# Shaping a nanobody against a Xanthomonas MafI family immunity protein

Our target is a MafI family immunity protein from Xanthomonas, possibly one domain of it: MSIYMTTIKIISLIQKFSDRLNKILIEGVLDYVNNGEAKLAFEILCDHLSEYEINISSSEYNEAAELALQLGFEMKNPPFKYLEQLKNDGVTDLT

Our starting nanobody is: DVQLVESGGGLVQPGGSLRLSCAASGRTSSIEVQGWFRQAPGKEREFIGAIEWSPPSFYYALSEYGRFTISRDNSKNTLYLQMNSLRPEDTAVYYCAAIVPLSYRGQTVKLYWGQGTLVTVSS

Predicted structure:
């Protein structure tokens, strides 16, 4: 997977959280992408999800985990190690 | 710099079809990925799909796979979005995006957006 297609996937993931994270936080993360820092933007997004304890679906977790591996991150390290506990078992992640 | 201009939006009835175009100009040979997003009133901007040029590959959001098809005409530097079986919930402003490398080693990229084209699906 190229970094270019990975960047599109990062943007897609950021936009899925527009309703769950403060607008200023989302705009800040997208600003990093717009300035050529998509990898940092992804890391900061995951840090925000963990810090604010945002519920995520299993599908969203799998997307983040795949991106982390593609970007060379280890899931055992912060902030990524905290993402699995954010998964919401069937309350809001289905629709 | 790269400039993207979307066109082809308009009013269409449910069940209809529409083809959007995104004309690229400027340093278009530097584009590595182009894609489509949309933003419905009161909602976040949503990814539809993208095409990578070298090697050619496609990536679609799962919810839109099957009704929407992305294609590109290299001779015209134009990206297309074919939308079939349109529904009122497809009403949105549709945006084209492009990814250009800022560094030859591929570590940093620049994201370009078009101005958008409005699609209204209504009887």
């Amino acid at each position: 997977m190229s970094i270019y297609m990975t960047t599109i996937k990062i943007i897609s993931l950021i936009q899925k959280f527009s309703d769950r994270l403060n607008k200023i936080l989302i705009e800040g993360v997208l600003d990093y992408v717009n300035n050529g820092e998509a990898k940092l933007a992804f890391e900061i997004l995951c840090d925000h999800l963990s810090e604010y304890e945002i519920n995520i679906s299993s599908s969203e977790y799998n997307e983040a985990a795949e991106l982390a591996l593609q970007l060379g991150f280890e899931m055992k390290n912060p902030p990524f190690k905290y993402l699995e506990q954010l998964k919401n078992d069937g309350v809001t992640d289905l629709t | 710099d790269v400039q993207l201009v979307e066109s082809g939006g308009g009013l269409v009835q449910p069940g209809g079809s529409l083809r959007l175009s995104c004309a690229a100009s400027g340093r278009t040979s530097s584009i590595e990925v182009q894609g489509w997003f949309r933003q419905a009133p009161g909602k976040e901007r949503e990814f539809i799909g993208a095409i990578e040029w070298s090697p050619p590959s496609f990536y679609y959001a799962l919810s839109e796979y099957g009704r929407f098809t992305i294609s590109r005409d290299n001779s015209k530097n134009t990206l297309y979005l074919q939308m079939n079986s349109l529904r009122p919930e497809d009403t949105a402003v549709y945006y084209c995006a492009a990814i250009v490398p800022l560094s030859y080693r591929g570590q940093t990229v620049k994201l370009y957006w078009g101005q958008g084209t409005l699609v209204t699906v209504s009887s």

The site is mostly helical, with target I3, Y4, M5, T7 and I8 forming a largely hydrophobic patch beside a more polar stretch from N34 to K39. At the outset, binder V33 in CDR1 and I99 in CDR3 rest on the patch, while V109 makes a backbone hydrogen bond with target G36. Numbering is sequential along each chain, not by an antibody scheme.

None of these nanobodies has been made or tested, so every structure and outcome is a prediction. Each round makes substitutions in the binder and compares the result with the baseline, the best design so far.

## Round 1

We begin with A50P/S57T, and predicted binding is sharply reduced. Binder A50 originally lies against target M5 and I8, whereas the variant has no reliable pose. Proline may distort the strand supporting that contact, though we cannot separate its effect from S57T.

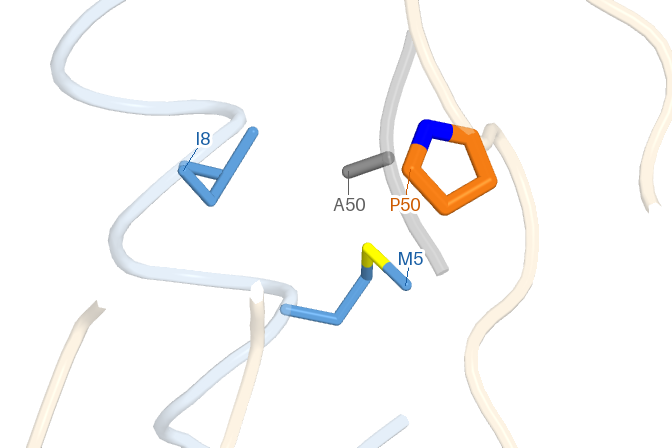
A50P laid onto the earlier pose near target M5 and I8, with the old side chain gray, the new orange and target residues blue. The close-ups each come from a single predicted structure, whose polar contacts are dashed; a bond that most other predictions lack is treated as absent in the text.

## Round 2

F58I/V109L/K110Y scores below the baseline. Before the change, binder V109 touches target Y4 and T7, and K110 hydrogen-bonds to the backbone of target N34. The variant cannot be placed confidently, perhaps because bulkier side chains crowd this part of CDR3.

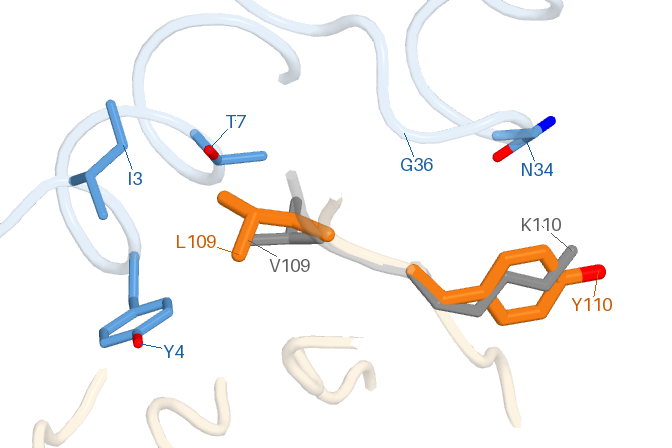
V109L/K110Y with target I3, Y4, T7, N34 and G36.

## Round 3

With E32G/G106D/T108R, predicted affinity rises. Binder R108 keeps threonine's contact with target G36 and adds a hydrogen bond to the N35 backbone. Binder G32 gives up most contact with target Y4, and D106 has no steady partner. Arginine's reach is a plausible explanation, and we carry all three substitutions forward.

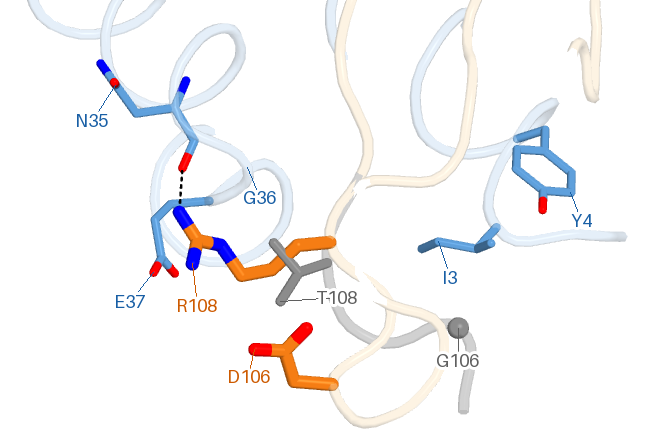
T108R/G106D with target I3, Y4, N35, G36 and E37.

## Round 4

G32L/S57A/L111V is expected to hurt binding. Binder L32 meets target Y4, and V111 gains a backbone hydrogen bond with target N34, but binder I99 and P101 both lose Y4. Extra bonds along the polar stretch may not repay that lost packing.

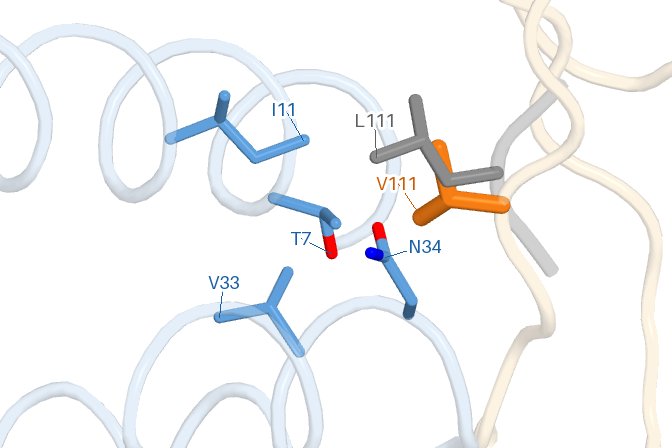
L111V with target T7, I11, V33 and N34.

## Round 5

Next, G32E/P55T/P56G/V109A lowers predicted affinity. The restored glutamate touches target Y4 again, while shortening binder V109 drops its contact with target T7. That loss may matter, as may the flexibility from removing two prolines, although neither steadily touches the target.

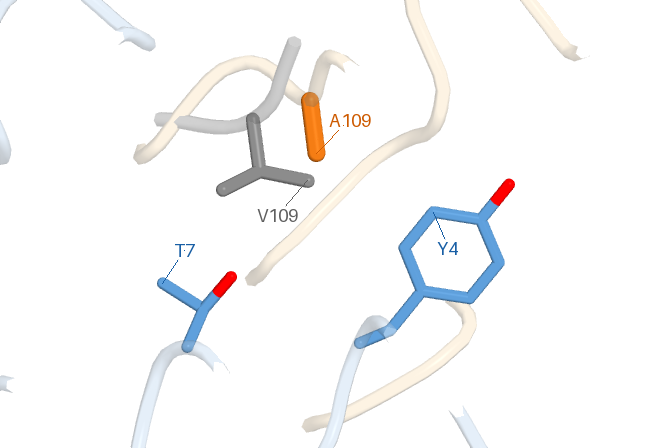
V109A with target Y4 and T7.

## Round 6

V33W/E52Y/I99Y/L111F scores far below the baseline. Binder V33 and I99 already fit against target Y4 and I8, and E52 hydrogen-bonds to target S2. No dependable pose remains, suggesting that four aromatic replacements together overfill the interface.

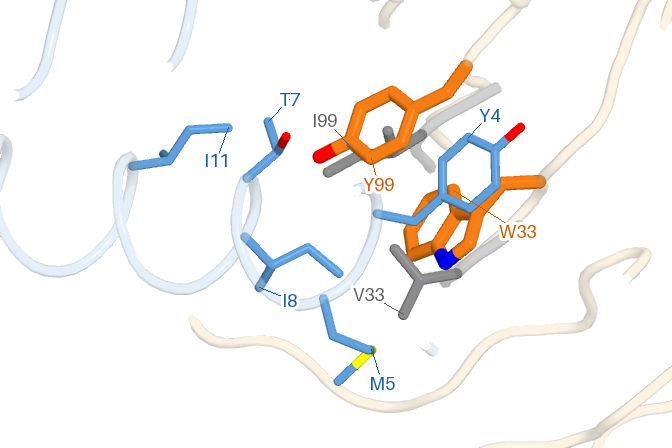
I99Y/V33W with target Y4, M5, T7, I8 and I11.

## Round 7

G35L/Y59F/Y104F/L111W is predicted to impair binding severely. In the baseline, binder L111 contacts target I11, and G35 has no steady partner. The new arrangement is uncertain: tryptophan could crowd the target, or leucine at 35 could disturb the nanobody itself.

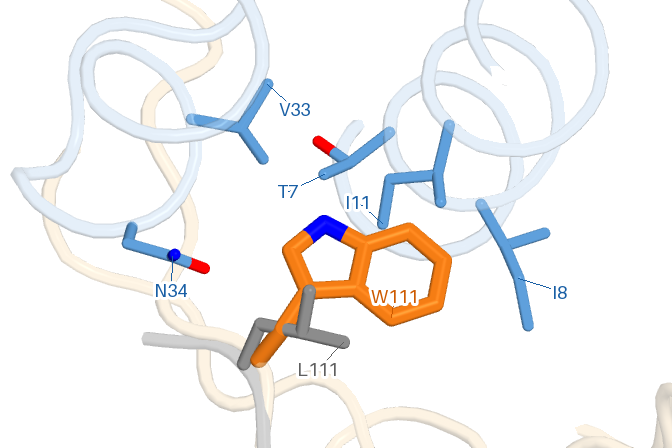
L111W laid onto the earlier pose, with target T7, I8, I11, V33 and N34.

## Round 8

For G32F/E52Y/I99Y/L111M, predicted affinity falls steeply, and no convincing pose emerges. E52Y and I99Y recur from round 6, making both suspects. Tyrosine may be too large for the space binder I99 occupies against target Y4, T7 and I8.

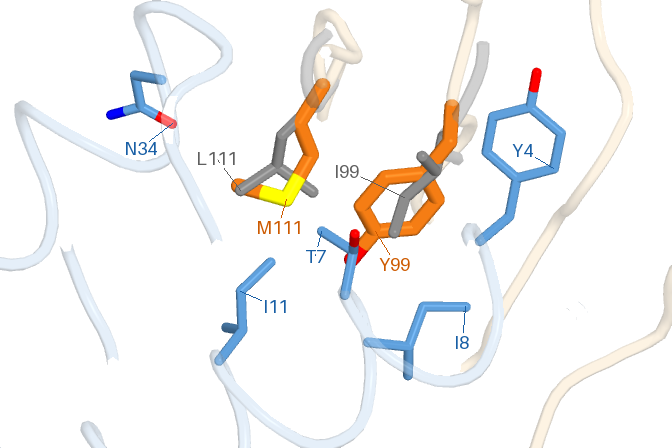
I99Y/L111M with target Y4, T7, I8, I11 and N34.

## Round 9

G32V/E52W/R108N greatly reduces predicted binding. It replaces the binder side chains that hydrogen-bond to target S2 and the N35 backbone. Losing those bonds could contribute, but without a trustworthy pose we cannot tell.

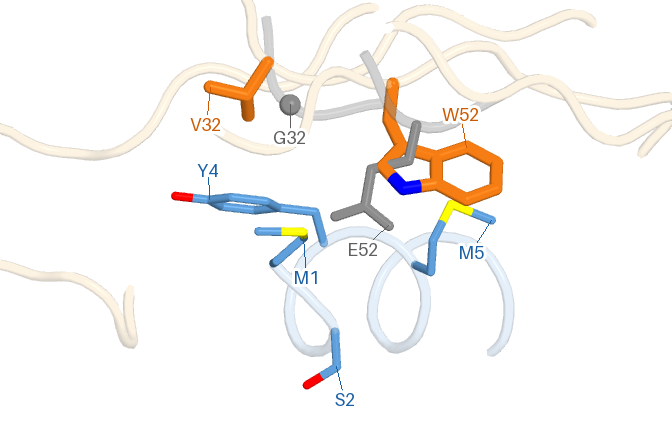
E52W/G32V with target M1, S2, Y4 and M5.

## Round 10

Now comes V33F/Q107H, and predicted binding is improved. Binder F33 presents a larger hydrophobic surface to the same target residues, Y4, M5 and I8. Where binder Q107 only grazes target I3, H107 reaches K39 and L71.

The pose shifts, bringing binder F47 onto target M5 and Y104 onto target I3, at the expense of framework packing on target I11 and Q15. Either substitution could drive the gain, and both join the baseline.

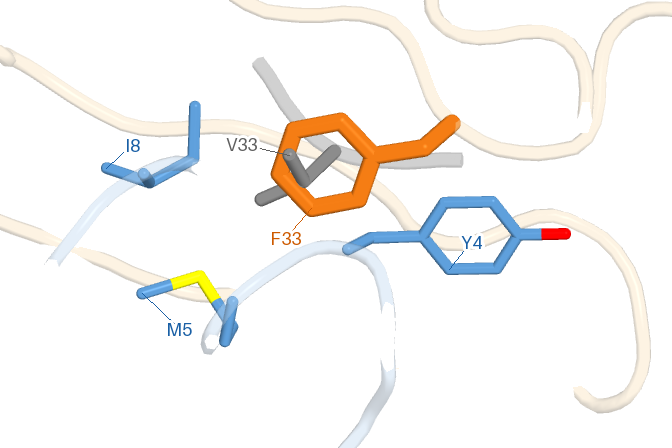
V33F with target Y4, M5 and I8.

## Round 11

Y59F/I99K/S103D/L111F is expected to hurt binding badly. Binder I99 sits against target Y4 and T7, where lysine would probably bury a charge without a partner. That remains an inference, since the model cannot settle on a complex.

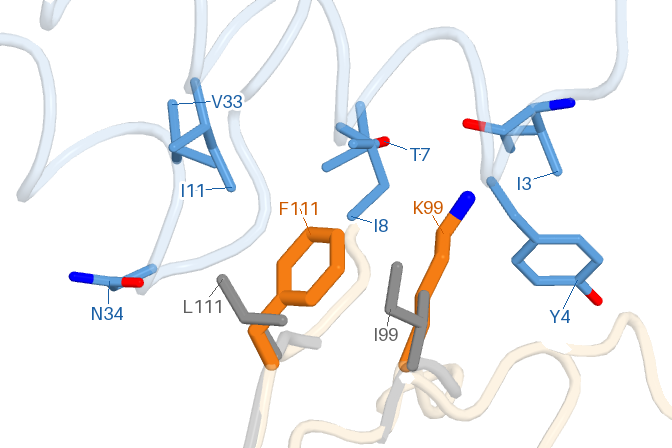
I99K/L111F laid onto the earlier pose, with target residues including Y4, T7, I11 and N34.

## Round 12

Predicted affinity drops sharply with E52G/Y104L/R108W. In the current baseline, binder R108 forms a salt bridge with target E37, while E52 and Y104 hydrogen-bond to target S2 and Y4, respectively. All these bonds disappear, and tryptophan only brushes the surface, so lost polar pairing is a likely cause.

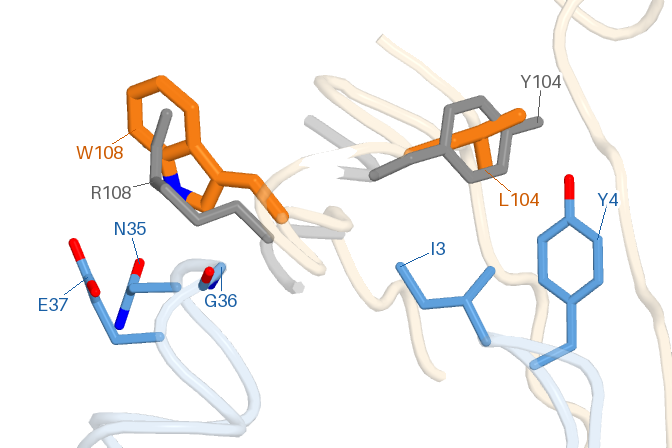
R108W/Y104L with target I3, Y4, N35, G36 and E37.

## Round 13

Y59P/S103L/D106S scores below the baseline. Proline gives up binder Y59's contact with target M5, and neither other replacement holds the target steadily. Binder F33 also loses M5, and I99 loses target T7. As in round 4, new hydrogen bonds elsewhere seem not to offset lost packing.

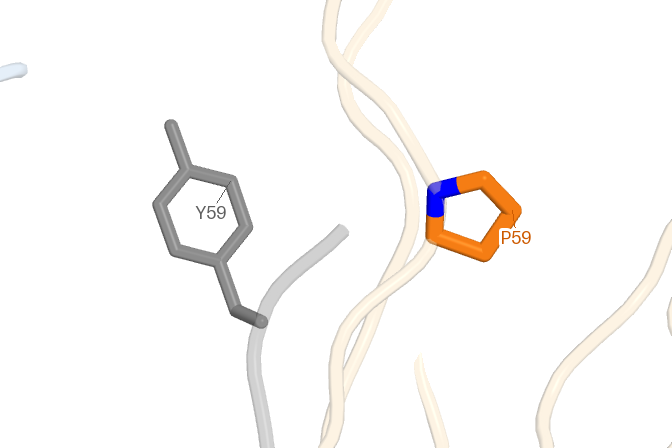
Y59P, with the old binder laid onto the new pose and no target residue close enough to draw.

## Round 14

With F33Y/Y104N/V109N, predicted binding is much reduced. Binder N109 gains hydrogen bonds to target T7 and G36, but Y33 loses target M5, and N104 abandons target I3 and Y4. These more polar residues appear to cover the hydrophobic patch less well.

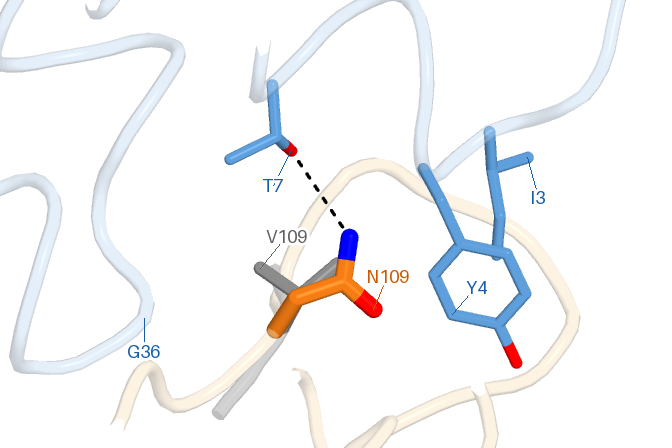
V109N with target I3, Y4, T7 and G36.

## Round 15

P55T/I99L/P101V/R105S scores above the baseline. Binder L99 retains target Y4 and T7, while V101 keeps Y4 and adds target I3. Positions 55 and 105 make no steady contact before or after. Better hydrophobic fit may outweigh the hydrogen bonds lost to target S2 and Y4. We keep all four substitutions.

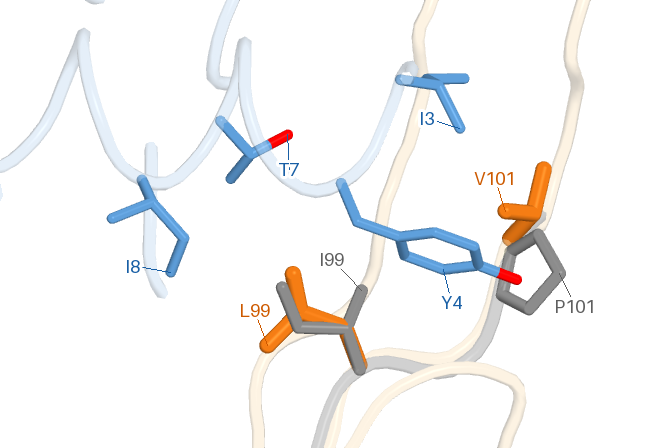
I99L/P101V with target I3, Y4, T7 and I8.

## Round 16

F33V/H107R brings a large fall in predicted affinity. Binder H107 by now touches target I3, T6, K39 and L71 and hydrogen-bonds to T7; arginine keeps only I3. Valine retains phenylalanine's partners, but the pose shifts. This supports the pair from round 10 without separating their contributions.

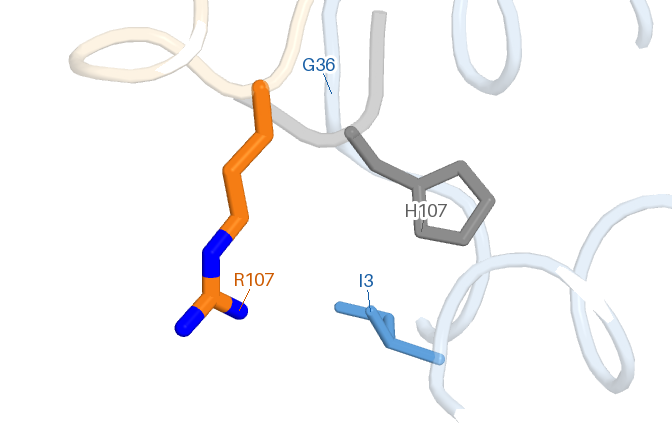
H107R with target I3 and G36, the old binder laid onto the new pose.

## Round 17

G32L/R108T is predicted to weaken binding greatly, and leaves no reliable pose. Threonine cannot replace binder R108's salt bridge to target E37, while leucine adds bulk where glycine just skims target Y4. Both could contribute.

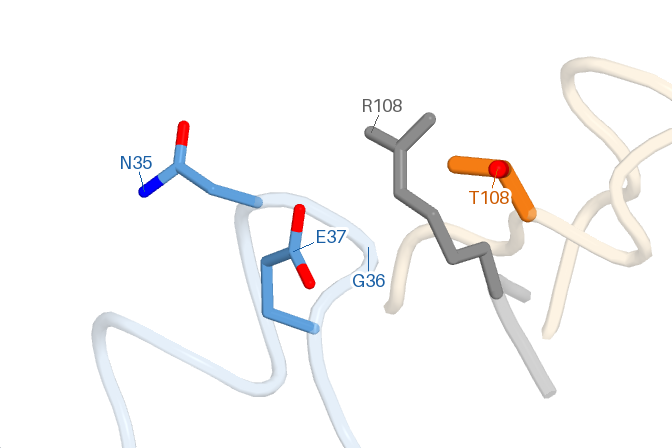
R108T with target N35, G36 and E37.

## Round 18

G32Y/L99D/Y104F/K110R scores far below the baseline. Aspartate puts a charge where binder L99 meets target Y4 and T7, which is probably costly. With the pose uncertain and three other substitutions present, we cannot assign the cause.

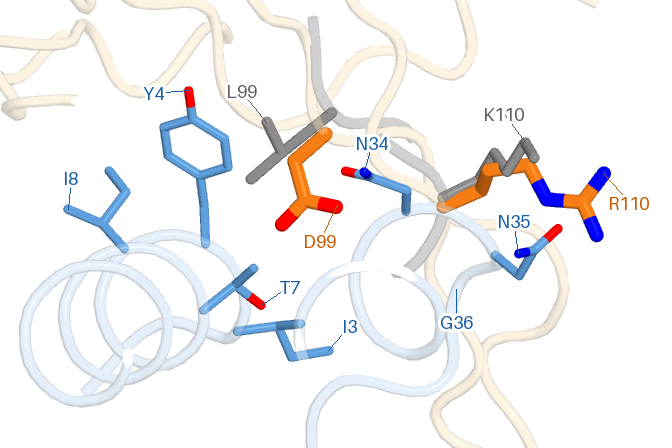
L99D/K110R with target residues including Y4, T7, N34 and G36.

## What this target wants

The best design comes from round 15 and carries E32G/V33F/P55T/I99L/P101V/R105S/G106D/Q107H/T108R. Its predicted binding is far better than at the start, and its interface is confidently modelled.

Its sequence is: DVQLVESGGGLVQPGGSLRLSCAASGRTSSIGFQGWFRQAPGKEREFIGAIEWSTPSFYYALSEYGRFTISRDNSKNTLYLQMNSLRPEDTAVYYCAALVVLSYSDHRVKLYWGQGTLVTVSS

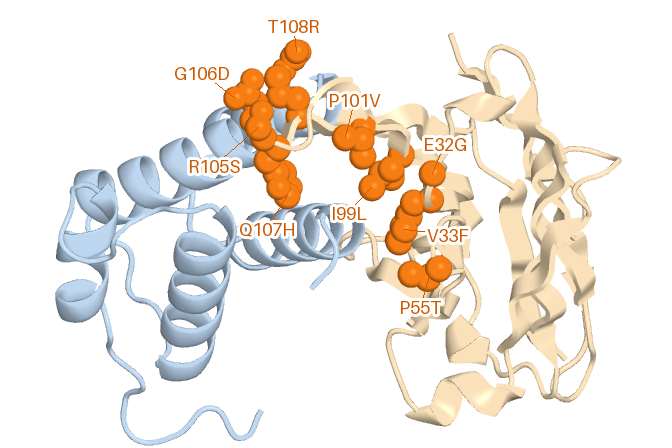
The final complex, target pale blue and binder pale orange, with side chains that differ from the start as orange spheres.

Because substitutions always come in groups here, preferences at single positions are inferences. The predictions favor close hydrophobic coverage of target I3, Y4, M5 and I8. On the binder, that means phenylalanine at 33 and moderate aliphatic side chains at 99 and 101, supported by aromatic F37, F47, Y59 and Y104.

Beside that patch, they favor histidine at binder 107, reaching target T7, K39 and L71, and arginine at 108, pairing with target E37. Binder V109 adds a backbone hydrogen bond to target G36. Glycine at binder 32, glutamate at 52 and leucine at 111 look worth keeping, since every variant replacing them scores lower.

The predictions argue against charge or tyrosine at binder 99, against adding several bulky residues at once, and against trading hydrophobic packing for extra hydrogen bonds at the edge of the site.